# Refining a nanobody against haloalkane dehalogenase

Target, a bacterial haloalkane dehalogenase: MDVLRTPYERFTDLPGFPFDPHYVEVGGLRMHYLDEGPAGGDVVLLLHGEPSWSYLYRTMIPVLVDAGLRAVAIDLVGFGRSDKPADRADYTYQAHVDWTWGAVAALGLADITLVCQD

Starting nanobody: EVQLVESGGGLVQAGGFLRLSCELRGSTFDNSVMAWFRQAPGKEREFVAGMYKLTFYMEFVKGRFTISRDNAKSTVYLQMSSLKPEDTAIYFCARFPPGTFGFRNDGSGYWGRGTQVTVSS

Backbone model:
């Protein structure tokens, strides 16, 4: 699998995006996520759609954190700060399911409120 | 009765290598969601690496550890290299039933007693 990684320098100085980056490796690919708010807080999982990434949720995250919630936003494989397989044939629906399951699994998230964008 | 038996821990100098093993007894190993967690003194237990259809690693691993499985032996391994003093912890093997979402640190699943890894500087 040929994999592209956007240099971190392309993400510096983003307006309204002060959140620390976090990473998990899933199937040899690095996936980026945000994890803001109290560690014991009820979890809100924020999933972006095409062509966006976790930046989409930059204004929602502080609102959730101020409400005492734990906001977790994942960049899907191929988007944002996550690794980007170069071959379109690697992007099947099942591959996205397995990758995203892996990120959620590695974080140990349970009892999730899901927010998503079409 | 489901049992997980860890082995392979020990004392090693920084930069060293260890291979942890975890044998699953009393249940079907195939398609099991298997994971390694660790707990340093005074800290909460944290996820290190997991395996189901894909392998999963937290970023602090940084390519230094490799999870693998041998279905014939009902065993999952953690090959550890370039060990750092920060890796000092009790390492626990965990098994979660099929249909469990996640490598949960909430008391669910089956857990071994752990194996001590001590990395001296």
């Amino acid at each position: 699998m040929d994999v592209l990684r956007t240099p971190y320098e392309r993400f510096t100085d983003l307006p309204g995006f002060p959140f620390d980056p976090h990473y998990v490796e899933v199937g040899g690919l690095r996936m980026h996520y945000l994890d803001e708010g109290p560690a014991g807080g009820d979890v809100v999982l924020l999933l972006h759609g095409e062509p966006s990434w976790s930046y989409l949720y930059r204004t929602m995250i502080p609102v959730l954190v101020d409400a005492g919630l734990r906001a977790v936003a994942i960049d899907l494989v191929g988007f944002g700060r996550s690794d980007k397989p170069a071959d379109r044939a690697d992007y099947t629906y099942q591959a996205h399911v397995d990758w995203t399951w892996g990120a959620v699994a590695a974080l140990g998230l349970a009892d999730i409120t899901l927010v998503c964008q079409d | 009765e489901v049992q997980l038996v860890e082995s392979g821990g020990g004392l090693v100098q920084a930069g060293g290598f260890l291979r942890l093993s975890c044998e699953l007894r009393g249940s079907t190993f195939d398609n099991s969601v298997m994971a390694w967690f660790r707990q340093a003194p005074g800290k909460e237990r944290e996820f290190v690496a997991g395996m189901y259809k894909l392998t999963f690693y937290m970023e602090f691993v940084k390519g230094r550890f490799t999870i693998s499985r041998d279905n014939a032996k009902s065993t999952v391994y953690l090959q550890m290299s370039s060990l750092k003093p920060e890796d000092t912890a009790i390492y626990f093997c965990a098994r979660f039933p099929p249909g469990t979402f996640g490598f949960r640190n909430d008391g669910s699943g089956y857990w071994g007693r752990g194996t001590q890894v001590t990395v001296s500087s």

The site spans a target strand (H22 to V26), a helix carrying D98, W101 and A105, and adjoining loops. The binder's CDR2 lies along the strand and reaches the helix, where CDR1 and CDR3 join it around the target's W101. Numbering is sequential along each chain, not by an antibody scheme.

All structures and effects here are computed, and none has been confirmed by experiment. Each round makes replacements in the binder and compares the result with the reference, the best design so far.

## Round 1

Would R104K help or hurt the predicted interaction with the target?

It helps, and becomes the reference. In CDR3, R104 only grazes the target's G108 and A110, whereas lysine packs against A110 and forms a salt bridge with D111. Those gains plausibly outweigh the contact lost between binder F103 and target A106.

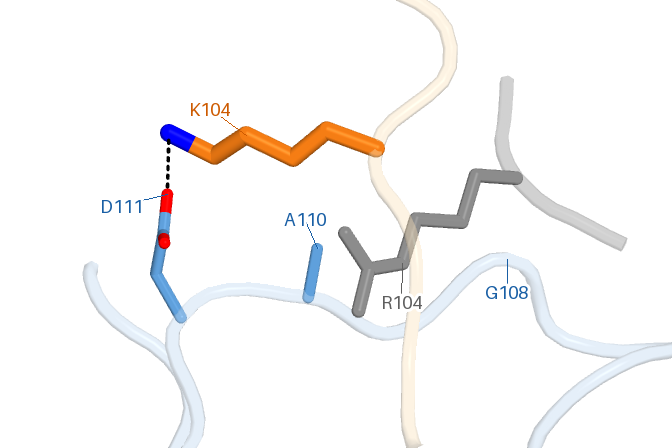
R104K near target G108, A110 and D111, with the old binder overlaid on the new pose, the old side chain gray, the new one orange and target residues blue. Dashes in these pictures mark polar contacts in a single prediction; the text follows the consensus of the predictions, so the two can differ.

## Round 2

Are V33K and G102M likely to make the binder stickier?

No, it is predicted to be far less sticky, and no reliable pose emerges. Binder V33 rests on the target's W101, while binder G102 skims target V104, L109 and A110. A charge beside the tryptophan or added bulk at the glycine could be responsible.

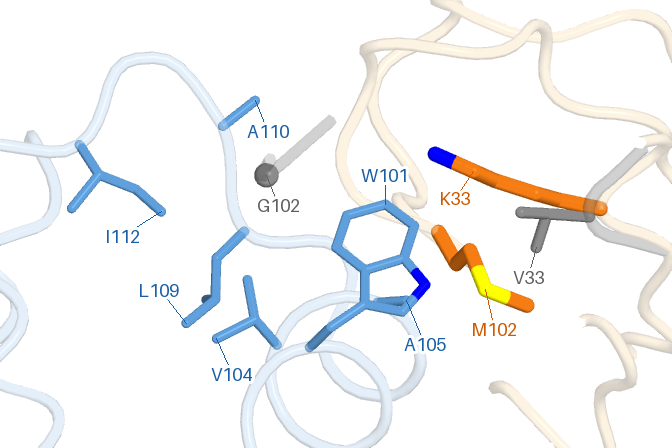
G102M and V33K overlaid on the earlier pose, near target W101, V104 and A110.

## Round 3

Do Y57H and F101I hurt or help modelled binding?

They hurt greatly, leaving the binder's placement uncertain. Binder Y57 packs on target E25 and shares a backbone hydrogen bond with it, and binder F101 lies against target W101. Both replacements shrink a packing side chain, but their effects cannot be separated here.

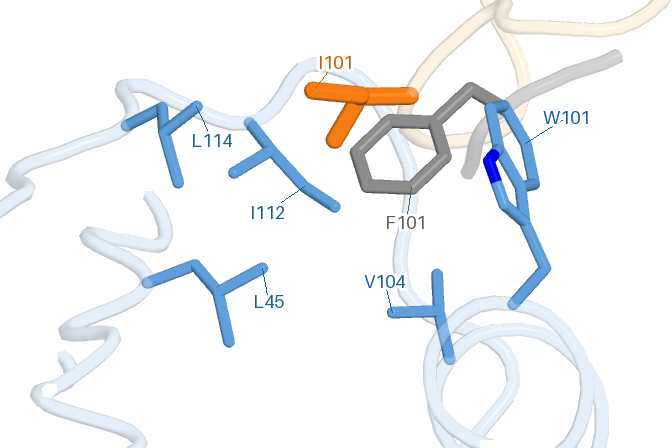
F101I beside target W101, V104 and I112.

## Round 4

With L54R and F103W, would the binder be expected to hold on more firmly?

No, much less firmly, with no dependable pose. Binder L54 nestles against target G27, D98 and W99, and F103 against A105. Arginine might pair with D98 in principle, but either larger side chain may crowd its spot.

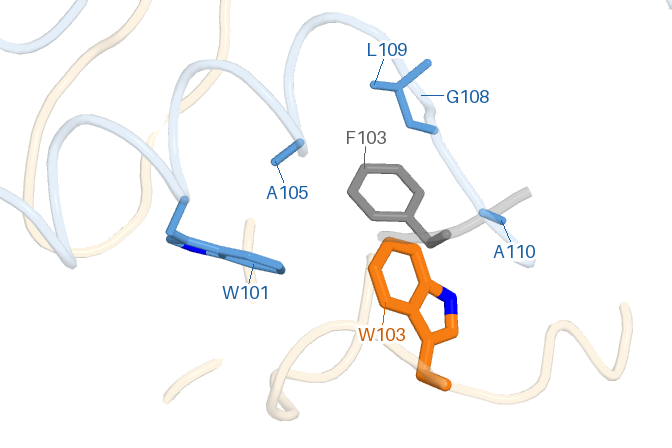
F103W overlaid on the earlier pose, near target W101, A105 and L109.

## Round 5

What is the expected effect of L54I, F56L, Y57F and F103Y on binding?

They are expected to diminish it sharply, and the pose becomes unreliable. Each looks conservative, yet all alter interface residues: three in CDR2, along target E25 to G27, and one on target A105. Chemical similarity is no guarantee of fit.

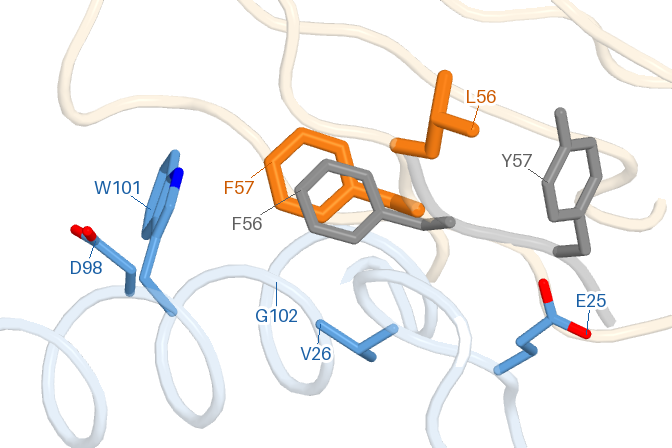
F56L and Y57F overlaid on the earlier pose, near target E25, V26 and G102.

## Round 6

Is this binder improved by Y52S?

It appears not; predicted binding is far worse, without a trustworthy pose. The binder's Y52 packs against the target's W101. Serine keeps a hydroxyl but gives up the ring, so this lone replacement suggests that the broad aromatic surface matters.

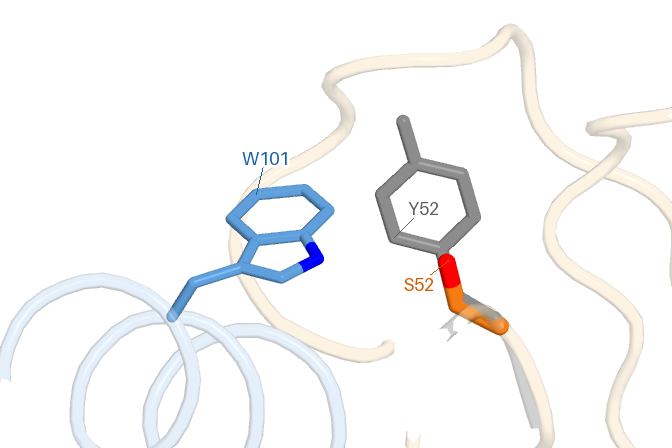
Y52S overlaid on the earlier pose, beside target W101.

## Round 7

Would F56L alone help or hurt the modelled interaction?

It hurts badly, and the binder has no clear placement. F56 bridges target V26 on the strand and G102 on the helix. Glycine leaves room for a flat ring, which leucine probably cannot fill as well. This replacement could by itself account for round 5.

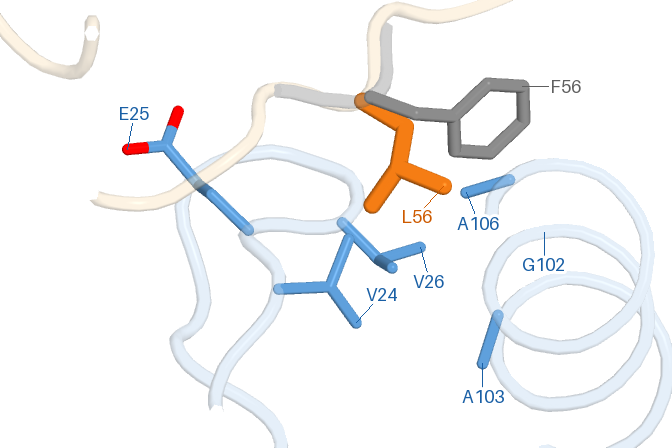
F56L overlaid on the earlier pose, near target V26, G102 and A106.

## Round 8

Is V33W likely to make the binder stickier?

No, it is predicted to be less sticky, and its pose is uncertain. Tryptophan offers more nonpolar surface than valine, but the space beside the target's W101 may suit only a compact side chain.

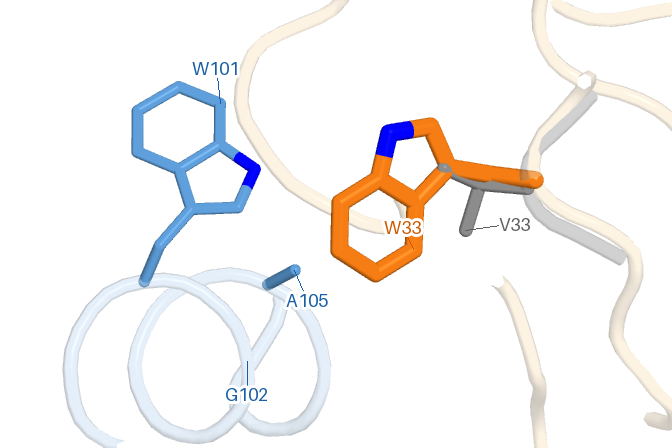
V33W beside target W101, G102 and A105.

## Round 9

Do Y52V, E59Y, T100Y and K104R hurt or help predicted binding?

They hurt greatly, and no credible pose results. The replacements affect binder Y52 and T100 at target W101, E59 at target Y23, and K104 with its salt bridge. Losing the ring at 52 echoes round 6, although the other three may contribute.

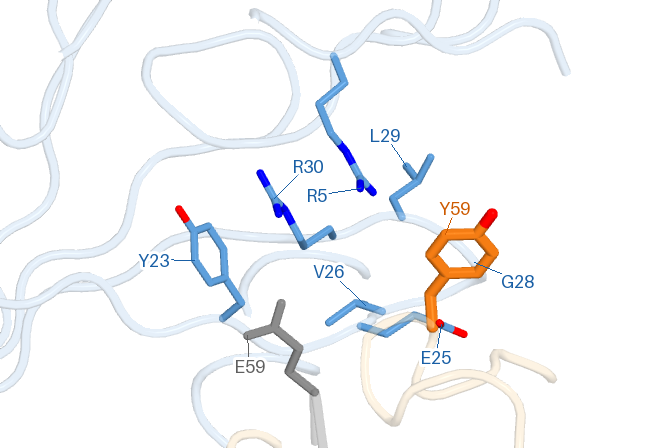
E59Y overlaid on the earlier pose, near target Y23, E25 and R30.

## Round 10

With K53T, L54A, T55S and F56I, would the modelled binder grip more firmly?

No, far less firmly, with no settled pose. This shrinks a continuous stretch of CDR2 facing target V26, G27 and D98. T55 bonds to G27 through its backbone, which serine could also do, so lost packing at binder 54 and 56 seems the likelier cause.

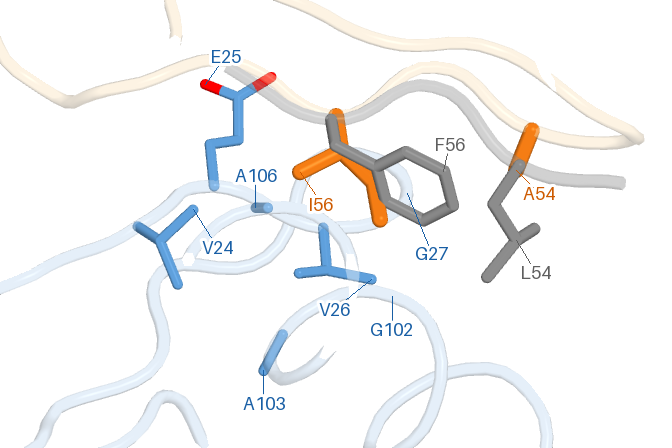
F56I and L54A overlaid on the earlier pose, near target V26, G27 and G102.

## Round 11

What is the expected effect of M58A and F103L on binding?

They are expected to enhance it, and both enter the reference. Alanine gives up methionine's packing on target V24, while leucine keeps phenylalanine's contact with A105. Elsewhere, binder T100 gains a hydrogen bond to target W101 involving the backbone, and K104 now packs on target G108. The smaller residues may let CDR3 settle better, though neither can be credited alone.

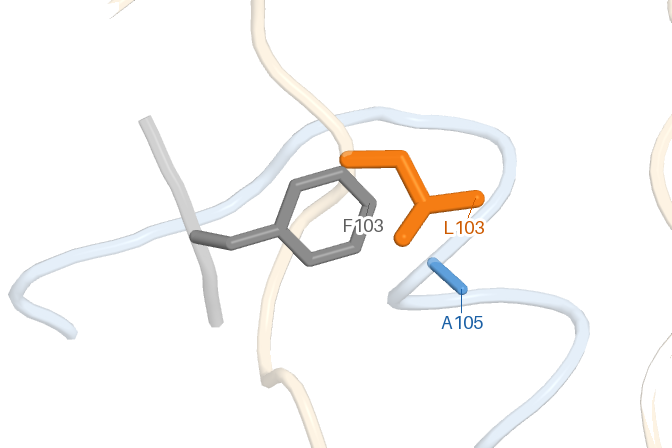
F103L beside target A105, with the old binder overlaid on the new pose.

## Round 12

Is this binder improved by V33E and L54I?

It appears not; predicted binding falls steeply and the pose is in doubt. Glutamate puts a charge where valine meets target W101, while isoleucine reshapes the side chain lying on target V26, G27, D98 and W99. Burying the charge seems the harsher change.

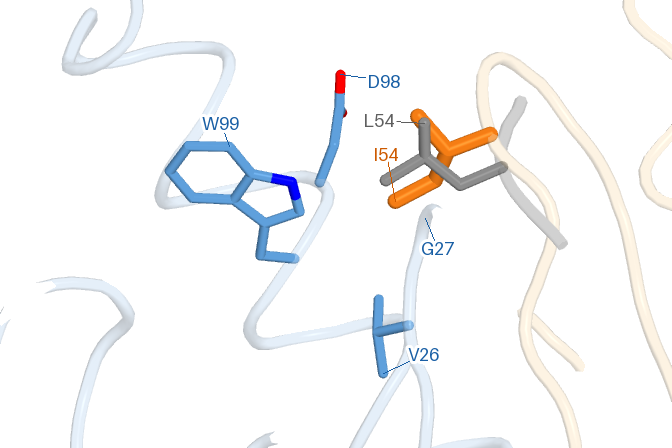
L54I among target V26, G27, D98 and W99.

## Round 13

Would V33I, K53Y, K104R and D106G help or hurt the predicted interaction?

They hurt severely, with no convincing pose. Binder V33 grows slightly against target W101, and position 53 loses its positive charge near target D98. K104 rests on target G108, while binder D106 has no consistent contact. These contacts do not single out a cause.

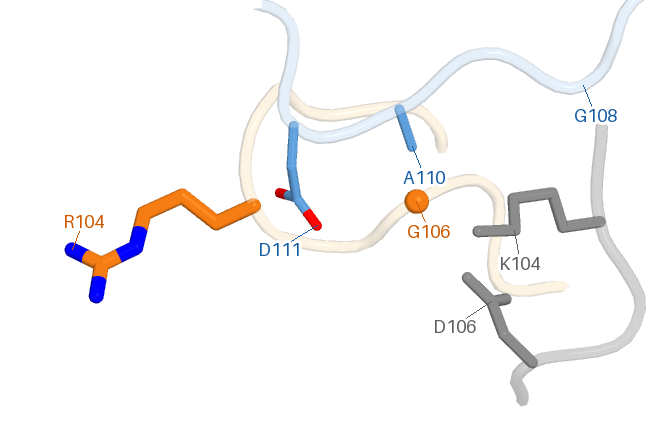
K104R and D106G overlaid on the earlier pose, near target G108, A110 and D111.

## Round 14

Are V33L, K53L, E59I and K104Y likely to make the binder stickier?

No, it is predicted to be much less sticky and cannot be placed reliably. Three charged binder residues, near target D98, Y23 and G108, become neutral, and V33 is again enlarged. Extra hydrophobic surface does not appear to make up for what is disturbed.

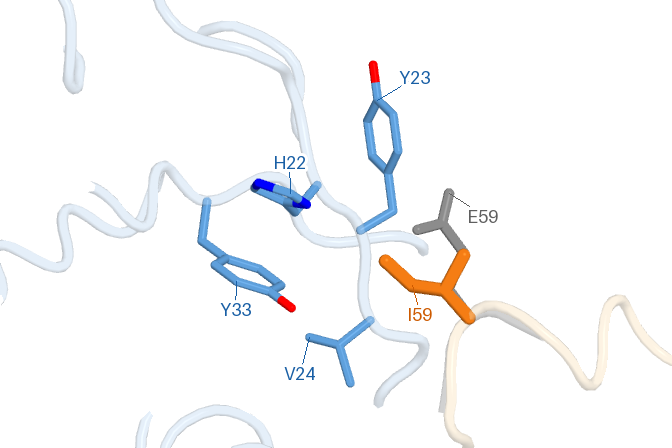
E59I overlaid on the earlier pose, near target H22, Y23 and V24.

## Round 15

Do L54N, T55I, Y57R and F101W hurt or help modelled binding?

They hurt greatly, leaving the pose unresolved. Three replacements alter the CDR2 segment whose backbone bonds to target E25 and G27, making two packing residues more polar. The fourth enlarges the binder's ring against target W101. Any could contribute.

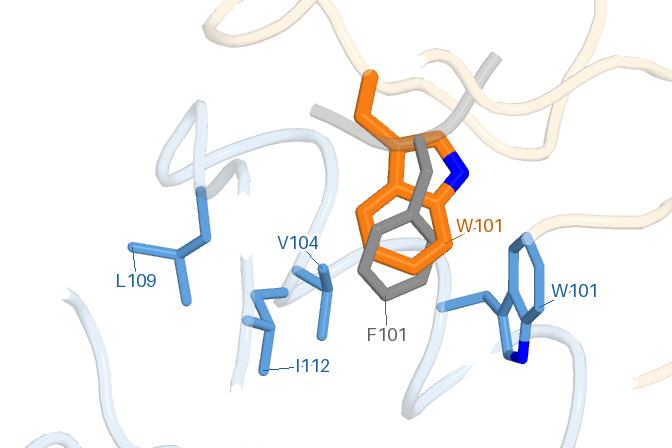
F101W beside target W101, V104 and L109.

## Round 16

With K53R, F101I, K104R and N105P, would the binder be expected to hold on more firmly?

Yes, more firmly, and all four join the reference. Where K53 only brushes target Q94 and D98, arginine packs on D98 and forms a salt bridge with it. R104 rests on target A110 as well as G108. I101 trades packing on target W101 for light contact with it and V104, L109 and I112. Neither residue at binder 105 makes steady contact.

The salt bridge is an attractive explanation, but it is not isolated. F101I and K104R both appear in earlier losing combinations, and arginine's return after round 1 suggests that the preference at 104 depends on its surroundings.

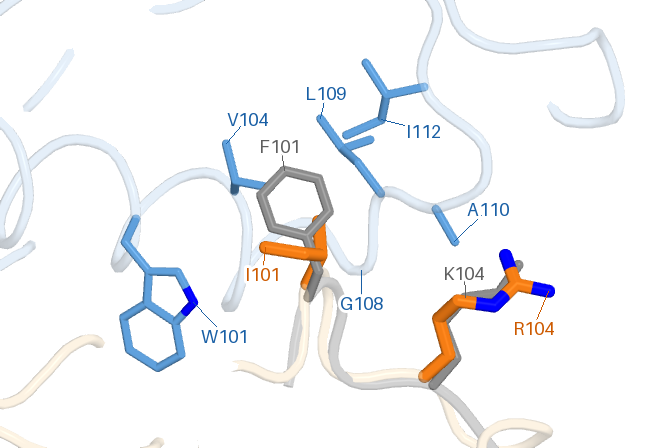
F101I and K104R near target W101, G108, A110 and I112.

## Round 17

What is the expected effect of L54I alone on binding?

It is expected to have essentially no effect, so the reference keeps leucine. Isoleucine makes the same contacts with target V26, G27, D98 and W99. This points toward V33E as the problem in round 12, although the background has since changed.

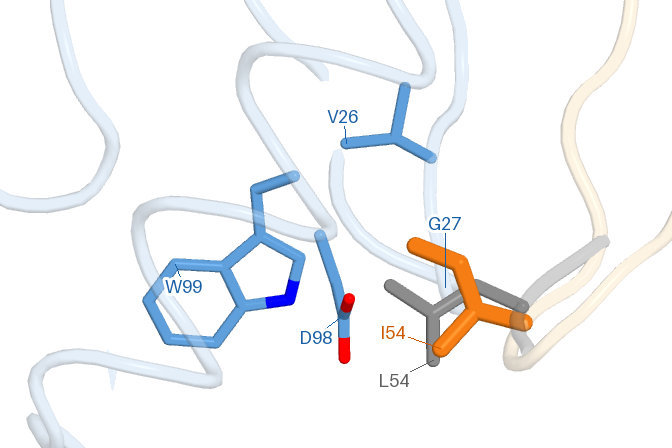
L54I against target V26, G27, D98 and W99.

## The resulting design

The best design, from round 16: EVQLVESGGGLVQAGGFLRLSCELRGSTFDNSVMAWFRQAPGKEREFVAGMYRLTFYAEFVKGRFTISRDNAKSTVYLQMSSLKPEDTAIYFCARFPPGTIGLRPDGSGYWGRGTQVTVSS

It carries K53R, M58A, F101I, F103L and N105P, with position 104 back at arginine. Its predicted binding is far better than the starting nanobody's, and the modelled interface is moderately confident.

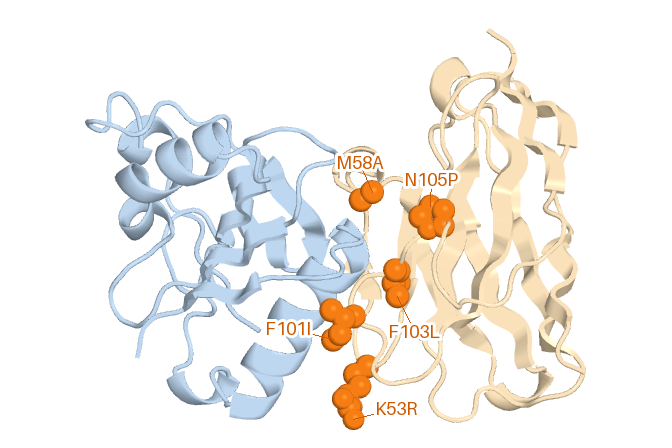
The final complex, with the target pale blue, the binder pale orange and side chains that differ from the start as orange spheres.

## What this target wants

The predictions favor keeping the binder's aromatic Y52 and compact V33 against target W101, and F56 between target V26 and the helix. Binder T55 and Y57 hold target G27 and E25 through backbone hydrogen bonds, while E59 rests on target Y23 and framework F47 on target A106. Binder position 54 accepts leucine or isoleucine.

On evidence from combined replacements, the predictions also favor arginine at binder 53 facing target D98, and aliphatic residues at binder 101 and 103 along the helix. Position 104 suits a long, positive side chain near target G108 and A110, either lysine or arginine depending on context.

They argue against removing the rings at binder 52 or 56 and against bulk at 33. Less certainly, they also disfavor a charge at 33 and rewriting several CDR2 contacts at once.